# A nanobody against a PemK-like protein

The site on this PemK-like protein from a Vulcanimicrobiota bacterium poses a mixed chemical problem. Hydrophobic side chains lie close to arginines, a lysine and exposed loop backbone, so a binder has to cover nonpolar surface without stranding polar groups. Here the binder is a nanobody, and each trial mutates the best design so far, the incumbent. All structures are computed, and the effect of each mutation is inferred from the modelled interface rather than measured.

The target sequence is: MTPGSIVVVDWRDALPESGEPSKQRPAVVVGRGDLFHGDFGYLLVVPLTGDAAMCIAEASVEVPPTRENYCSKRCYALSWNVQSVPKRRVRATEARVTAAELKAIRDQIARLVER

The starting nanobody is: QVQLQESGGGLVQAGGSLRLSCAVSGSILSKLNAGWYRQAPGKQREFVASITRGGSTDYRDSVKGRFTISRDNAKNTVYLQMNSLKPEDTAVYYCNAGEPIGDDYFYIKIYWGQGTQVTVSS

Modelled complex:
């Protein structure tokens, strides 16, 4: 699972006592490969959604369907919602975003944390 | 094993229409998202249109308003109606299909057809 890979994450959206199932969603791996590798038990990811209403200008990247990204409709990488996830919640896929999309996402994250 | 077979390609003059079909075997289309891609010589395979198992559609901007994707679950077939064809639409057209996860915007596994040639002459 390298930067630009799309992974499936088991998100804990439901309250445990409610009995609701966990929700699985794709996310883009954005963490540096030289920092997030080996025995380190977390990945840094950005959620991928089909819901345009979740977008914030300059903090989301449009991801149109490509042969390589396994999106079945226009999707959005939510750079504003960058987060770490435990690797145990993550399933690898063969899907990837483009190098340009990865760069755009990382640039947005960098701007969000500027002084 | 899931198999996809495209048909309906051919030679057509600019401004004309074609209807492509994609017959699905080895699985039930109603459980799948499906789509059409195309590849012109020397170019990468590009998205044309998609339809989710719930019927939501999306299109490449350059074909929106001219092309219509549809499905017939009883016939286990996906269609692409192509109107107002232009020479730029010349390509091999590929059907794909796969089971989505969650909210129907991401495939878990993708199956591809072998393609059908569409040639639009000026």
């Amino acid at each position: 699972m390298t930067p630009g890979s799309i992974v499936v994450v088991d998100w804990r959206d439901a309250l445990p006592e409610s009995g609701e199932p966990s929700k699985q969603r794709p996310a883009v791996v954005v963490g540096r490969g030289d920092l997030f590798h080996g025995d380190f038990g977390y990945l840094l990811v950005v959620p991928l959604t089909g819901d345009a209403a979740m977008c914030i200008a300059e903090a989301s990247v449009e991801v149109p369907p490509t042969r390589e990204n396994y999106c079945s409709k226009r999707c959005y990488a939510l750079s504003w919602n960058v987060q770490s996830v435990p690797k145990r919640r993550v399933r690898a896929t063969e899907a990837r975003v483009t190098a340009a999309e990865l760069k755009a996402i990382r640039d947005q994250i960098a701007r969000l944390v500027e002084r | 094993q899931v198999q996809l077979q495209e048909s309906g390609g051919g030679l057509v003059q600019a401004g004309g229409s074609l209807r492509l079909s994609c017959a699905v075997s080895g699985s039930i289309l109603s459980k799948l998202n499906a789509g059409w891609y195309r590849q012109a010589p020397g170019k990468q395979r590009e998205f044309v249109a998609s339809i989710t198992r719930g019927g939501s559609t999306d299109y490449r901007d350059s074909v929106k308003g001219r092309f219509t994707i549809s499905r017939d679950n009883a016939k286990n077939t996906v269609y692409l109606q192509m109107n107002s064809l232009k020479p730029e639409d010349t390509a091999v057209y590929y059907c794909n299909a796969g089971e989505p996860i969650g909210d129907d915007y991401f495939y878990i596994k993708i199956y591809w057809g072998q393609g059908t040639q569409v040639t639009v002459s000026s």

Numbering is sequential along each chain and follows no antibody scheme. At the outset, the nanobody's CDR3 runs along the target's loop at Tyr70 and Ser72 and reaches the neighbouring strands. CDR2 lies by the target's Ser72 to Arg74, and framework residues cover its Pro65 to Arg67.

## CDR3 and the target's Tyr70 loop

The first trial changes isoleucine 108 to glutamate, which may render the binder more potent than the starting design, according to the prediction. This CDR3 isoleucine only grazes the target's Tyr70, whereas the glutamate forms a salt bridge with Arg91 on a target strand. Trading an underused hydrophobic side chain for a complementary charge probably explains the gain. Glu108 is carried forward.

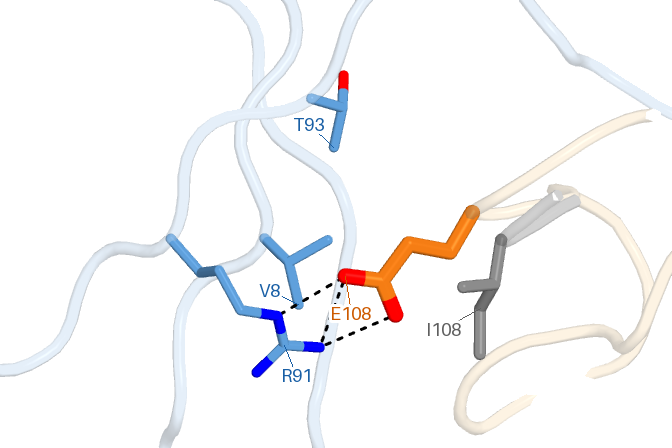
Isoleucine 108 to glutamate, with the old side chain in gray, the new one in orange and the target's Val8, Arg91 and Thr93 in blue. Each close-up shows one of several predicted models, with close polar atoms joined by dashes; the description keeps to bonds found in a majority of the models.

The variant with CDR3 tyrosine 107 changed to phenylalanine should, by the model, bind about as well as the incumbent. Both residues make a main-chain hydrogen bond with the target's Tyr70 and rest against its Tyr70 and Ser72. The hydroxyl appears dispensable, and the incumbent stands.

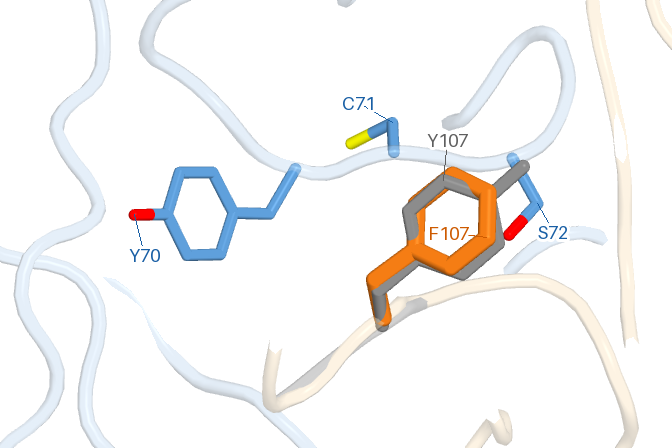
Tyrosine 107 to phenylalanine, beside the target's Tyr70, Cys71 and Ser72.

Next come serine 50 to threonine in CDR2, with glycine 102 to tyrosine and phenylalanine 106 to leucine in CDR3. There is reason to expect that together they weaken binding. Thr50 touches the target's Pro65 and Ser72 but lacks the serine's hydrogen bond to the Ser72 backbone. Leu106 no longer reaches the target's Ile6 and Ala95. Tyr102 gains packing on the target's Val8 and Gln24 and a hydrogen bond to Arg91, while the binder's Glu108 loses its salt bridge to that arginine, perhaps through competition. Any of these losses could matter, and the set is dropped.

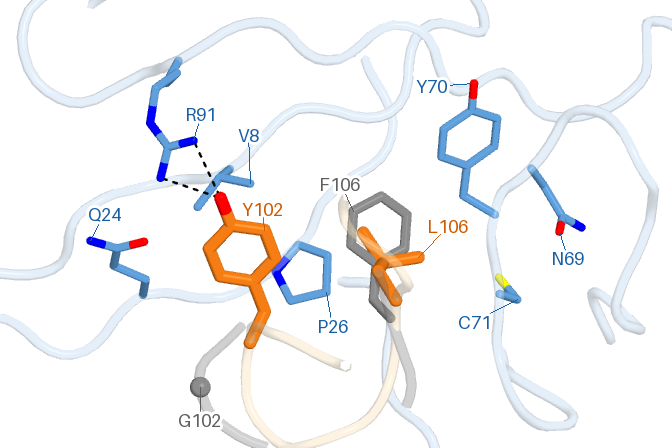
Phenylalanine 106 to leucine and glycine 102 to tyrosine, among target residues including Val8, Gln24, Pro26, Tyr70 and Arg91.

Changing tyrosine 107 to isoleucine and lysine 109 to glutamate presumably makes the binder superior to the incumbent in predicted affinity. Ile107 keeps the main-chain bond to the target's Tyr70 but gives up the ring's packing. Lys109 only brushes Tyr70, and Glu109 has no lasting partner, while the binder's Phe106 picks up the target's Thr93. These contacts hardly explain the gain. Reversing a positive charge may suit this basic site, but neither mutation is isolated. Both are carried forward.

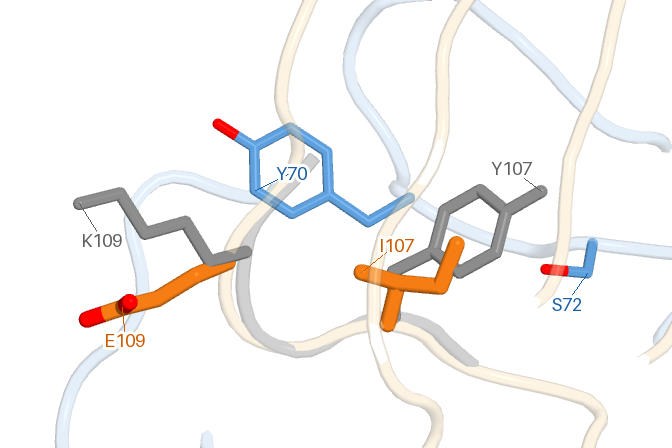
Tyrosine 107 to isoleucine and lysine 109 to glutamate, with the target's Tyr70 and Ser72.

## CDR2 and CDR3 around the target's Lys73

Engineered into the incumbent, aspartate 58 to glutamate and isoleucine 107 to phenylalanine are predicted to loosen binding. In CDR2, Glu58 keeps the aspartate's packing on the target's Lys73 and its salt bridge and hydrogen bond with Arg74, and adds packing on Arg74. Phe107 restores ring contact with the target's Tyr70 and Ser72. The decline is not evident from these contacts, a reminder that touching more surface need not help. Neither mutation is kept.

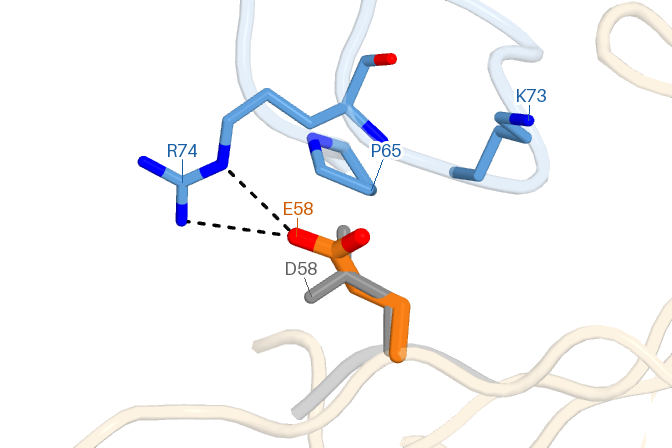
Aspartate 58 to glutamate, near the target's Pro65, Lys73 and Arg74.

Tyrosine 105 to asparagine may leave the binder as potent as the incumbent, in the model's estimate. This CDR3 tyrosine lies against the target's Pro26, Leu48, Thr49, Gly50, Lys73 and Cys75. Asparagine packs only on the last two, but retains the hydrogen bond to the Leu48 backbone and the main-chain bond with Ser72. The binder's Ile101 leaves the target's Arg25, while its Gly102 now bonds to the target's Gln24, and its Asp103 to Thr49 and Gly50. The new polar contacts plausibly offset the lost packing. Tyr105 stays.

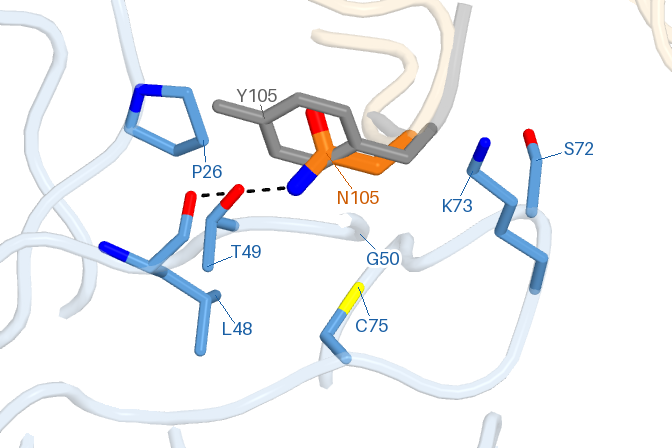
Tyrosine 105 to asparagine, with the target's Pro26, Leu48 to Gly50, Ser72, Lys73 and Cys75.

The tyrosine 105 to tryptophan variant should bind less tightly than the incumbent, as modelled. The indole keeps the tyrosine's packing partners and adds the target's Cys71, but the hydrogen bond to the target's Leu48 is gone. The binder's Ile101 again leaves Arg25, this time without new bonds from its neighbours. The larger ring may be awkward to accommodate, and it is not adopted.

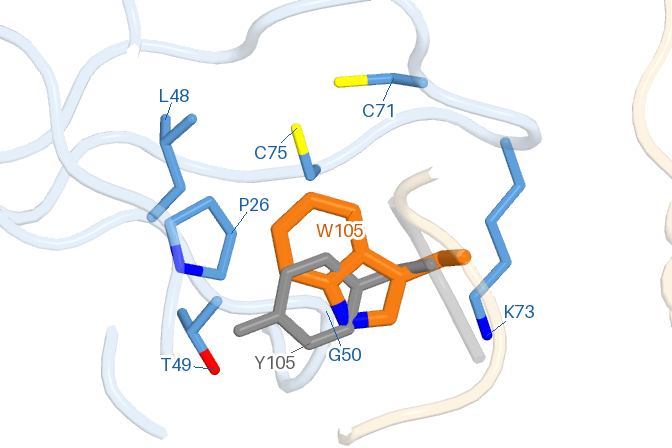
Tyrosine 105 to tryptophan, among target residues including Pro26, Leu48, Cys71 and Lys73.

The next trial pairs serine 50 to arginine with phenylalanine 106 to leucine, and there is reason to expect much weaker binding. The model cannot place this variant reliably, so its contacts are unknown. In the incumbent, Ser50 bonds to the backbone of the target's Ser72, and Phe106 covers the target's Ile6, Pro26, Tyr70, Thr93 and Ala95. Leu106 still allowed a defined complex in the earlier triple mutant, which casts suspicion on the bulky, positive arginine without proving it responsible. Both are discarded.

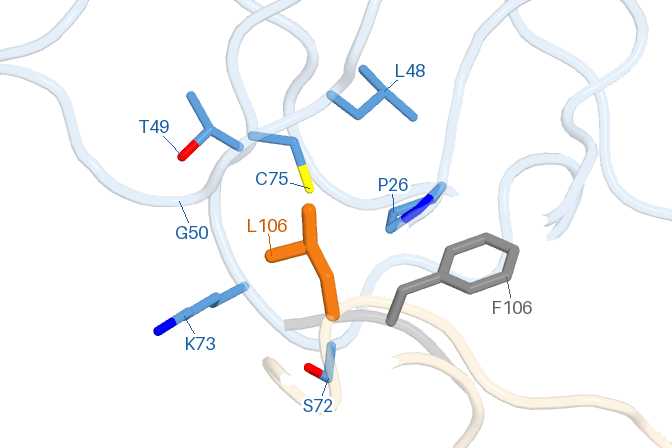
Phenylalanine 106 to leucine, shown with target residues including Pro26, Leu48, Ser72 and Lys73.

Tyrosine 105 to asparagine returns with isoleucine 107 to leucine, presumably putting the binder on par with the incumbent in computed affinity. Asn105 again sheds some packing and keeps its hydrogen bonds, and the binder's Gly102 and Asp103 make the same new bonds as before. Leu107 preserves the main-chain bond with the target's Tyr70 and adds contact with Ser72, to no apparent benefit. The incumbent is unchanged.

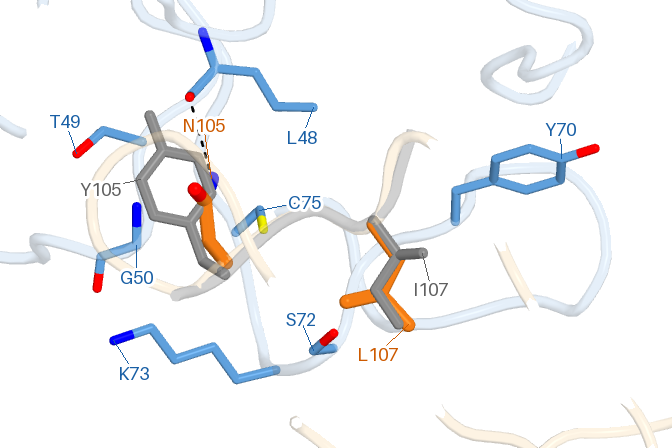
Tyrosine 105 to asparagine and isoleucine 107 to leucine, with the target's Leu48 to Gly50, Tyr70, Ser72, Lys73 and Cys75.

Introduced together in CDR3, aspartate 103 to asparagine, tyrosine 105 to phenylalanine and glutamate 108 to aspartate are predicted to preserve binding. Asp103 has only a glancing contact with the target's Arg25, and Asn103 has no consistent one. Phe105 packs much like tyrosine but cannot bond to the target's Leu48, so that bond seems optional, and its loss alone is unlikely to explain the tryptophan result. Asp108 loses contact with the target's Val8 yet still pairs with Arg91. None is carried forward.

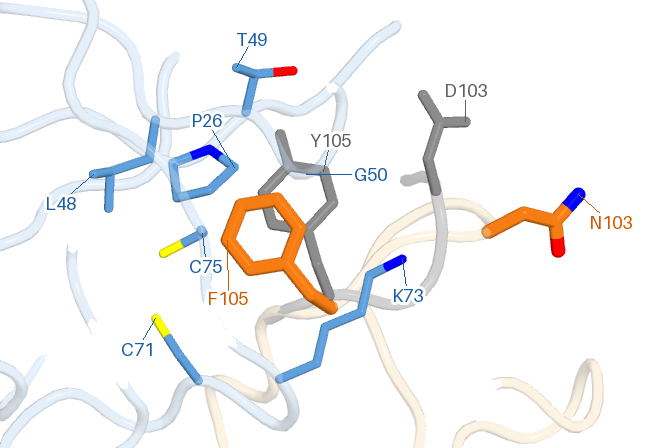
Tyrosine 105 to phenylalanine and aspartate 103 to asparagine, near target residues including Pro26, Leu48, Thr49 and Lys73.

Serine 50 to aspartate, combined with isoleucine 110 to proline, may render the binder far less potent, the model suggests. No dependable complex emerges. A carboxylate could be a poor substitute for the hydroxyl that bonds to the backbone of the target's Ser72. Proline, for its part, could distort the end of CDR3, where Ile110 rests on the target's Tyr70. The effects cannot be separated, and both mutations are dropped.

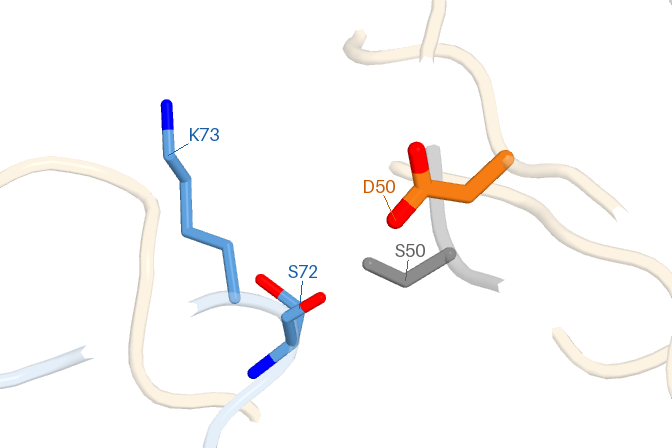
Serine 50 to aspartate, beside the target's Ser72 and Lys73.

The aspartate 58 to tryptophan variant should match the incumbent in predicted affinity. Tryptophan still packs on the target's Lys73 but gives up the salt bridge and hydrogen bond with Arg74. Either those exposed interactions are worth little, or an indole against the lysine makes up for them. Asp58 remains.

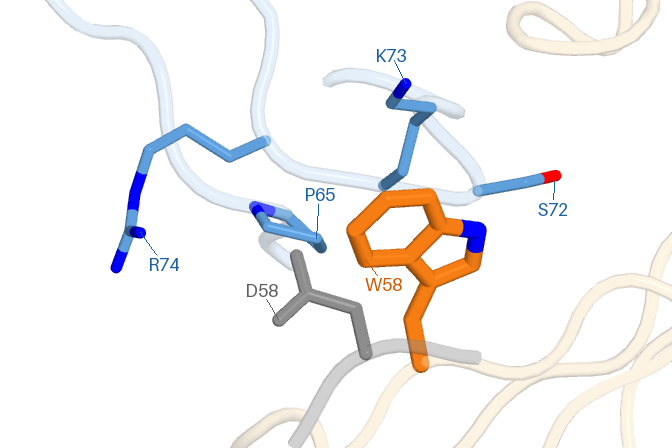
Aspartate 58 to tryptophan, with the target's Pro65, Ser72, Lys73 and Arg74.

## CDR3 over the target's strands and Tyr70

There is reason to expect that phenylalanine 106 to threonine makes binding much weaker. With this mutation alone, the model no longer finds a credible binding mode. A small, polar side chain presumably cannot cover the largely hydrophobic patch around the target's Ile6, Pro26, Tyr70 and Ala95. This is the most direct evidence that the phenylalanine serves as an anchor, and it stays.

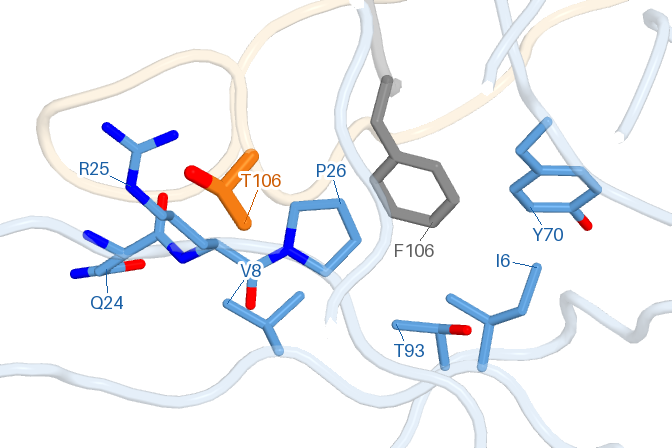
Phenylalanine 106 to threonine, laid onto the earlier design's pose, with target residues including Ile6, Pro26, Tyr70 and Thr93.

Aspartate 103 to tryptophan with tyrosine 105 to phenylalanine presumably leaves the binder level with the incumbent in modelled affinity. Trp103 finds no stable hold on the target, and Phe105 again keeps the ring packing and the main-chain bond with the target's Ser72. CDR2 makes a few extra contacts with the target's Ser72 and Arg74, without evident gain. Bulk at 103 seems tolerated but unused, and the incumbent stands.

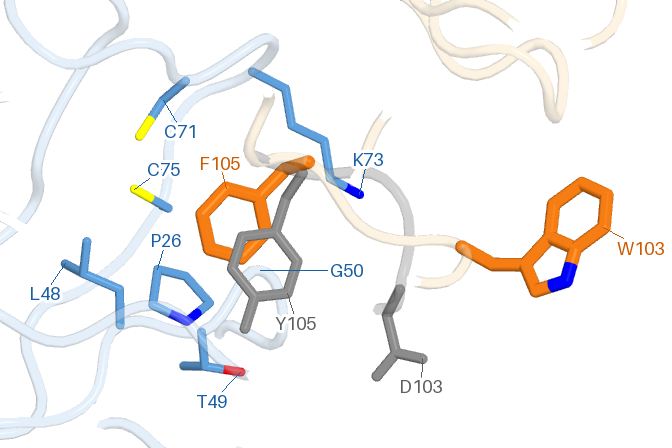
Tyrosine 105 to phenylalanine and aspartate 103 to tryptophan, near target residues including Pro26, Leu48, Gly50 and Cys75.

Engineered into the incumbent together, aspartate 58 to tryptophan, isoleucine 101 to valine and aspartate 104 to glycine are predicted to tighten binding. Trp58 again packs on the target's Lys73 without bonding to Arg74. Val101 keeps the target's Val8 but releases Arg25, and Gly104 gives up a faint contact with Ser72. The binder's Gly102 now makes a main-chain bond with the target's Gln24, and its Asp103 bonds to Thr49, while its Tyr105 lets go of Pro26 and Leu48.

Since Trp58 alone was neutral, the smaller CDR3 residues may help by letting the loop settle differently. Similar bonds appeared with Asn105 without a net gain, however, so they are probably not the whole explanation. All three mutations are carried forward.

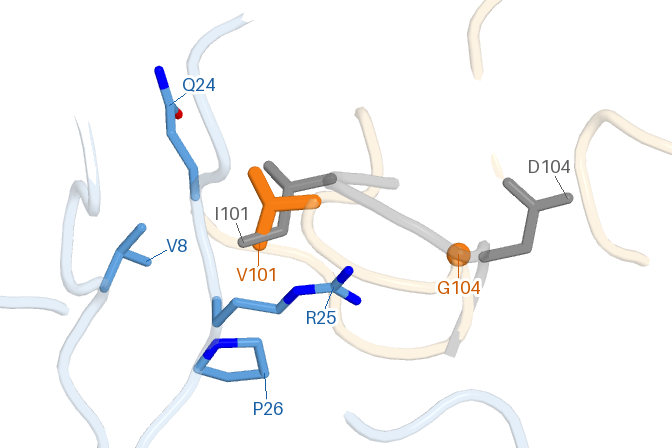
Isoleucine 101 to valine and aspartate 104 to glycine, with the target's Val8, Gln24, Arg25 and Pro26.

Isoleucine 110 to threonine may render the binder less potent than the incumbent, on this prediction. Threonine still touches the target's Tyr70, as Ile107 now does too, but it offers the ring less hydrophobic surface. Further away, the binder's framework Tyr37 loses its hydrogen bond to the backbone of the target's Thr66, and its Tyr105 leaves Gly50. Poorer packing with a small shift in pose is a plausible cause, and Ile110 is retained.

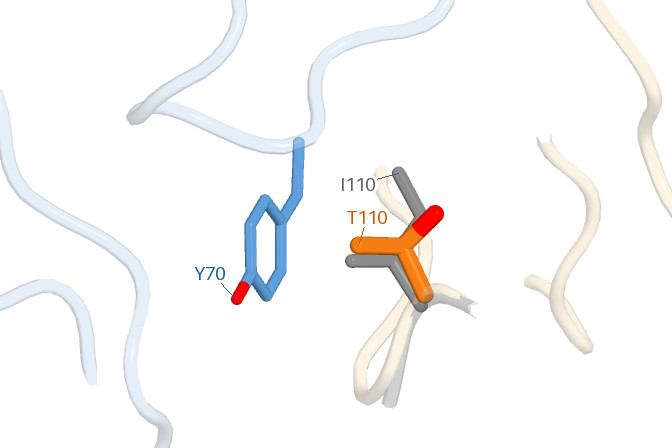
Isoleucine 110 to threonine, against the target's Tyr70.

## The interface as a whole

The best design carries Trp58, Val101, Gly104, Ile107, Glu108 and Glu109. Its interface is modelled with confidence, and it is predicted to bind far better than the starting nanobody.

Its sequence is: QVQLQESGGGLVQAGGSLRLSCAVSGSILSKLNAGWYRQAPGKQREFVASITRGGSTWYRDSVKGRFTISRDNAKNTVYLQMNSLKPEDTAVYYCNAGEPVGDGYFIEEIYWGQGTQVTVSS

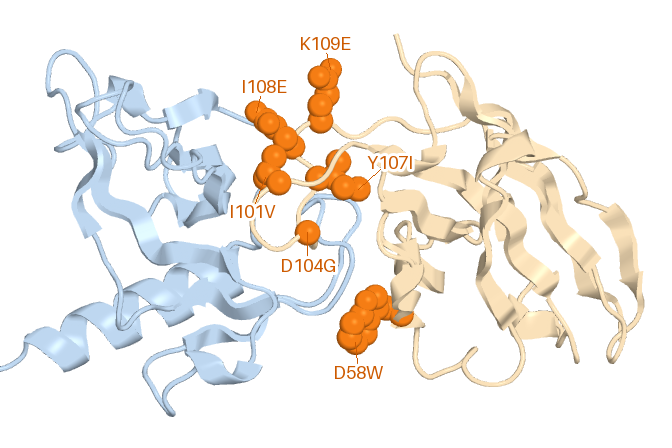
The final complex, with the target in pale blue, the binder in pale orange and the side chains that differ from the start as orange spheres.

The predictions favor a large hydrophobic anchor, phenylalanine at binder position 106, over the target's Ile6, Pro26 and Tyr70. They also favor isoleucine at 110 against Tyr70 and an acidic residue at 108 facing the target's Arg91. The binder's main chain at 105 and 107 pairs with the target's Ser72 and Tyr70, leaving some freedom in the side chains: tyrosine, phenylalanine or asparagine at 105, and isoleucine or leucine at 107.

Around this core, the best design has small residues at 101, 102 and 104 and glutamate at 109, though their separate contributions are unresolved. Position 58 accepts aspartate or tryptophan against the target's Lys73. The framework's Tyr37, Phe47 and Trp112 cover the target's Pro65 to Arg67 but were never varied.

The predictions argue against threonine at 106 or 110 and tryptophan at 105. They also favor leaving the binder's Ser50 bonded to the backbone of the target's Ser72, since every variant that replaced it fared worse, although always alongside other mutations.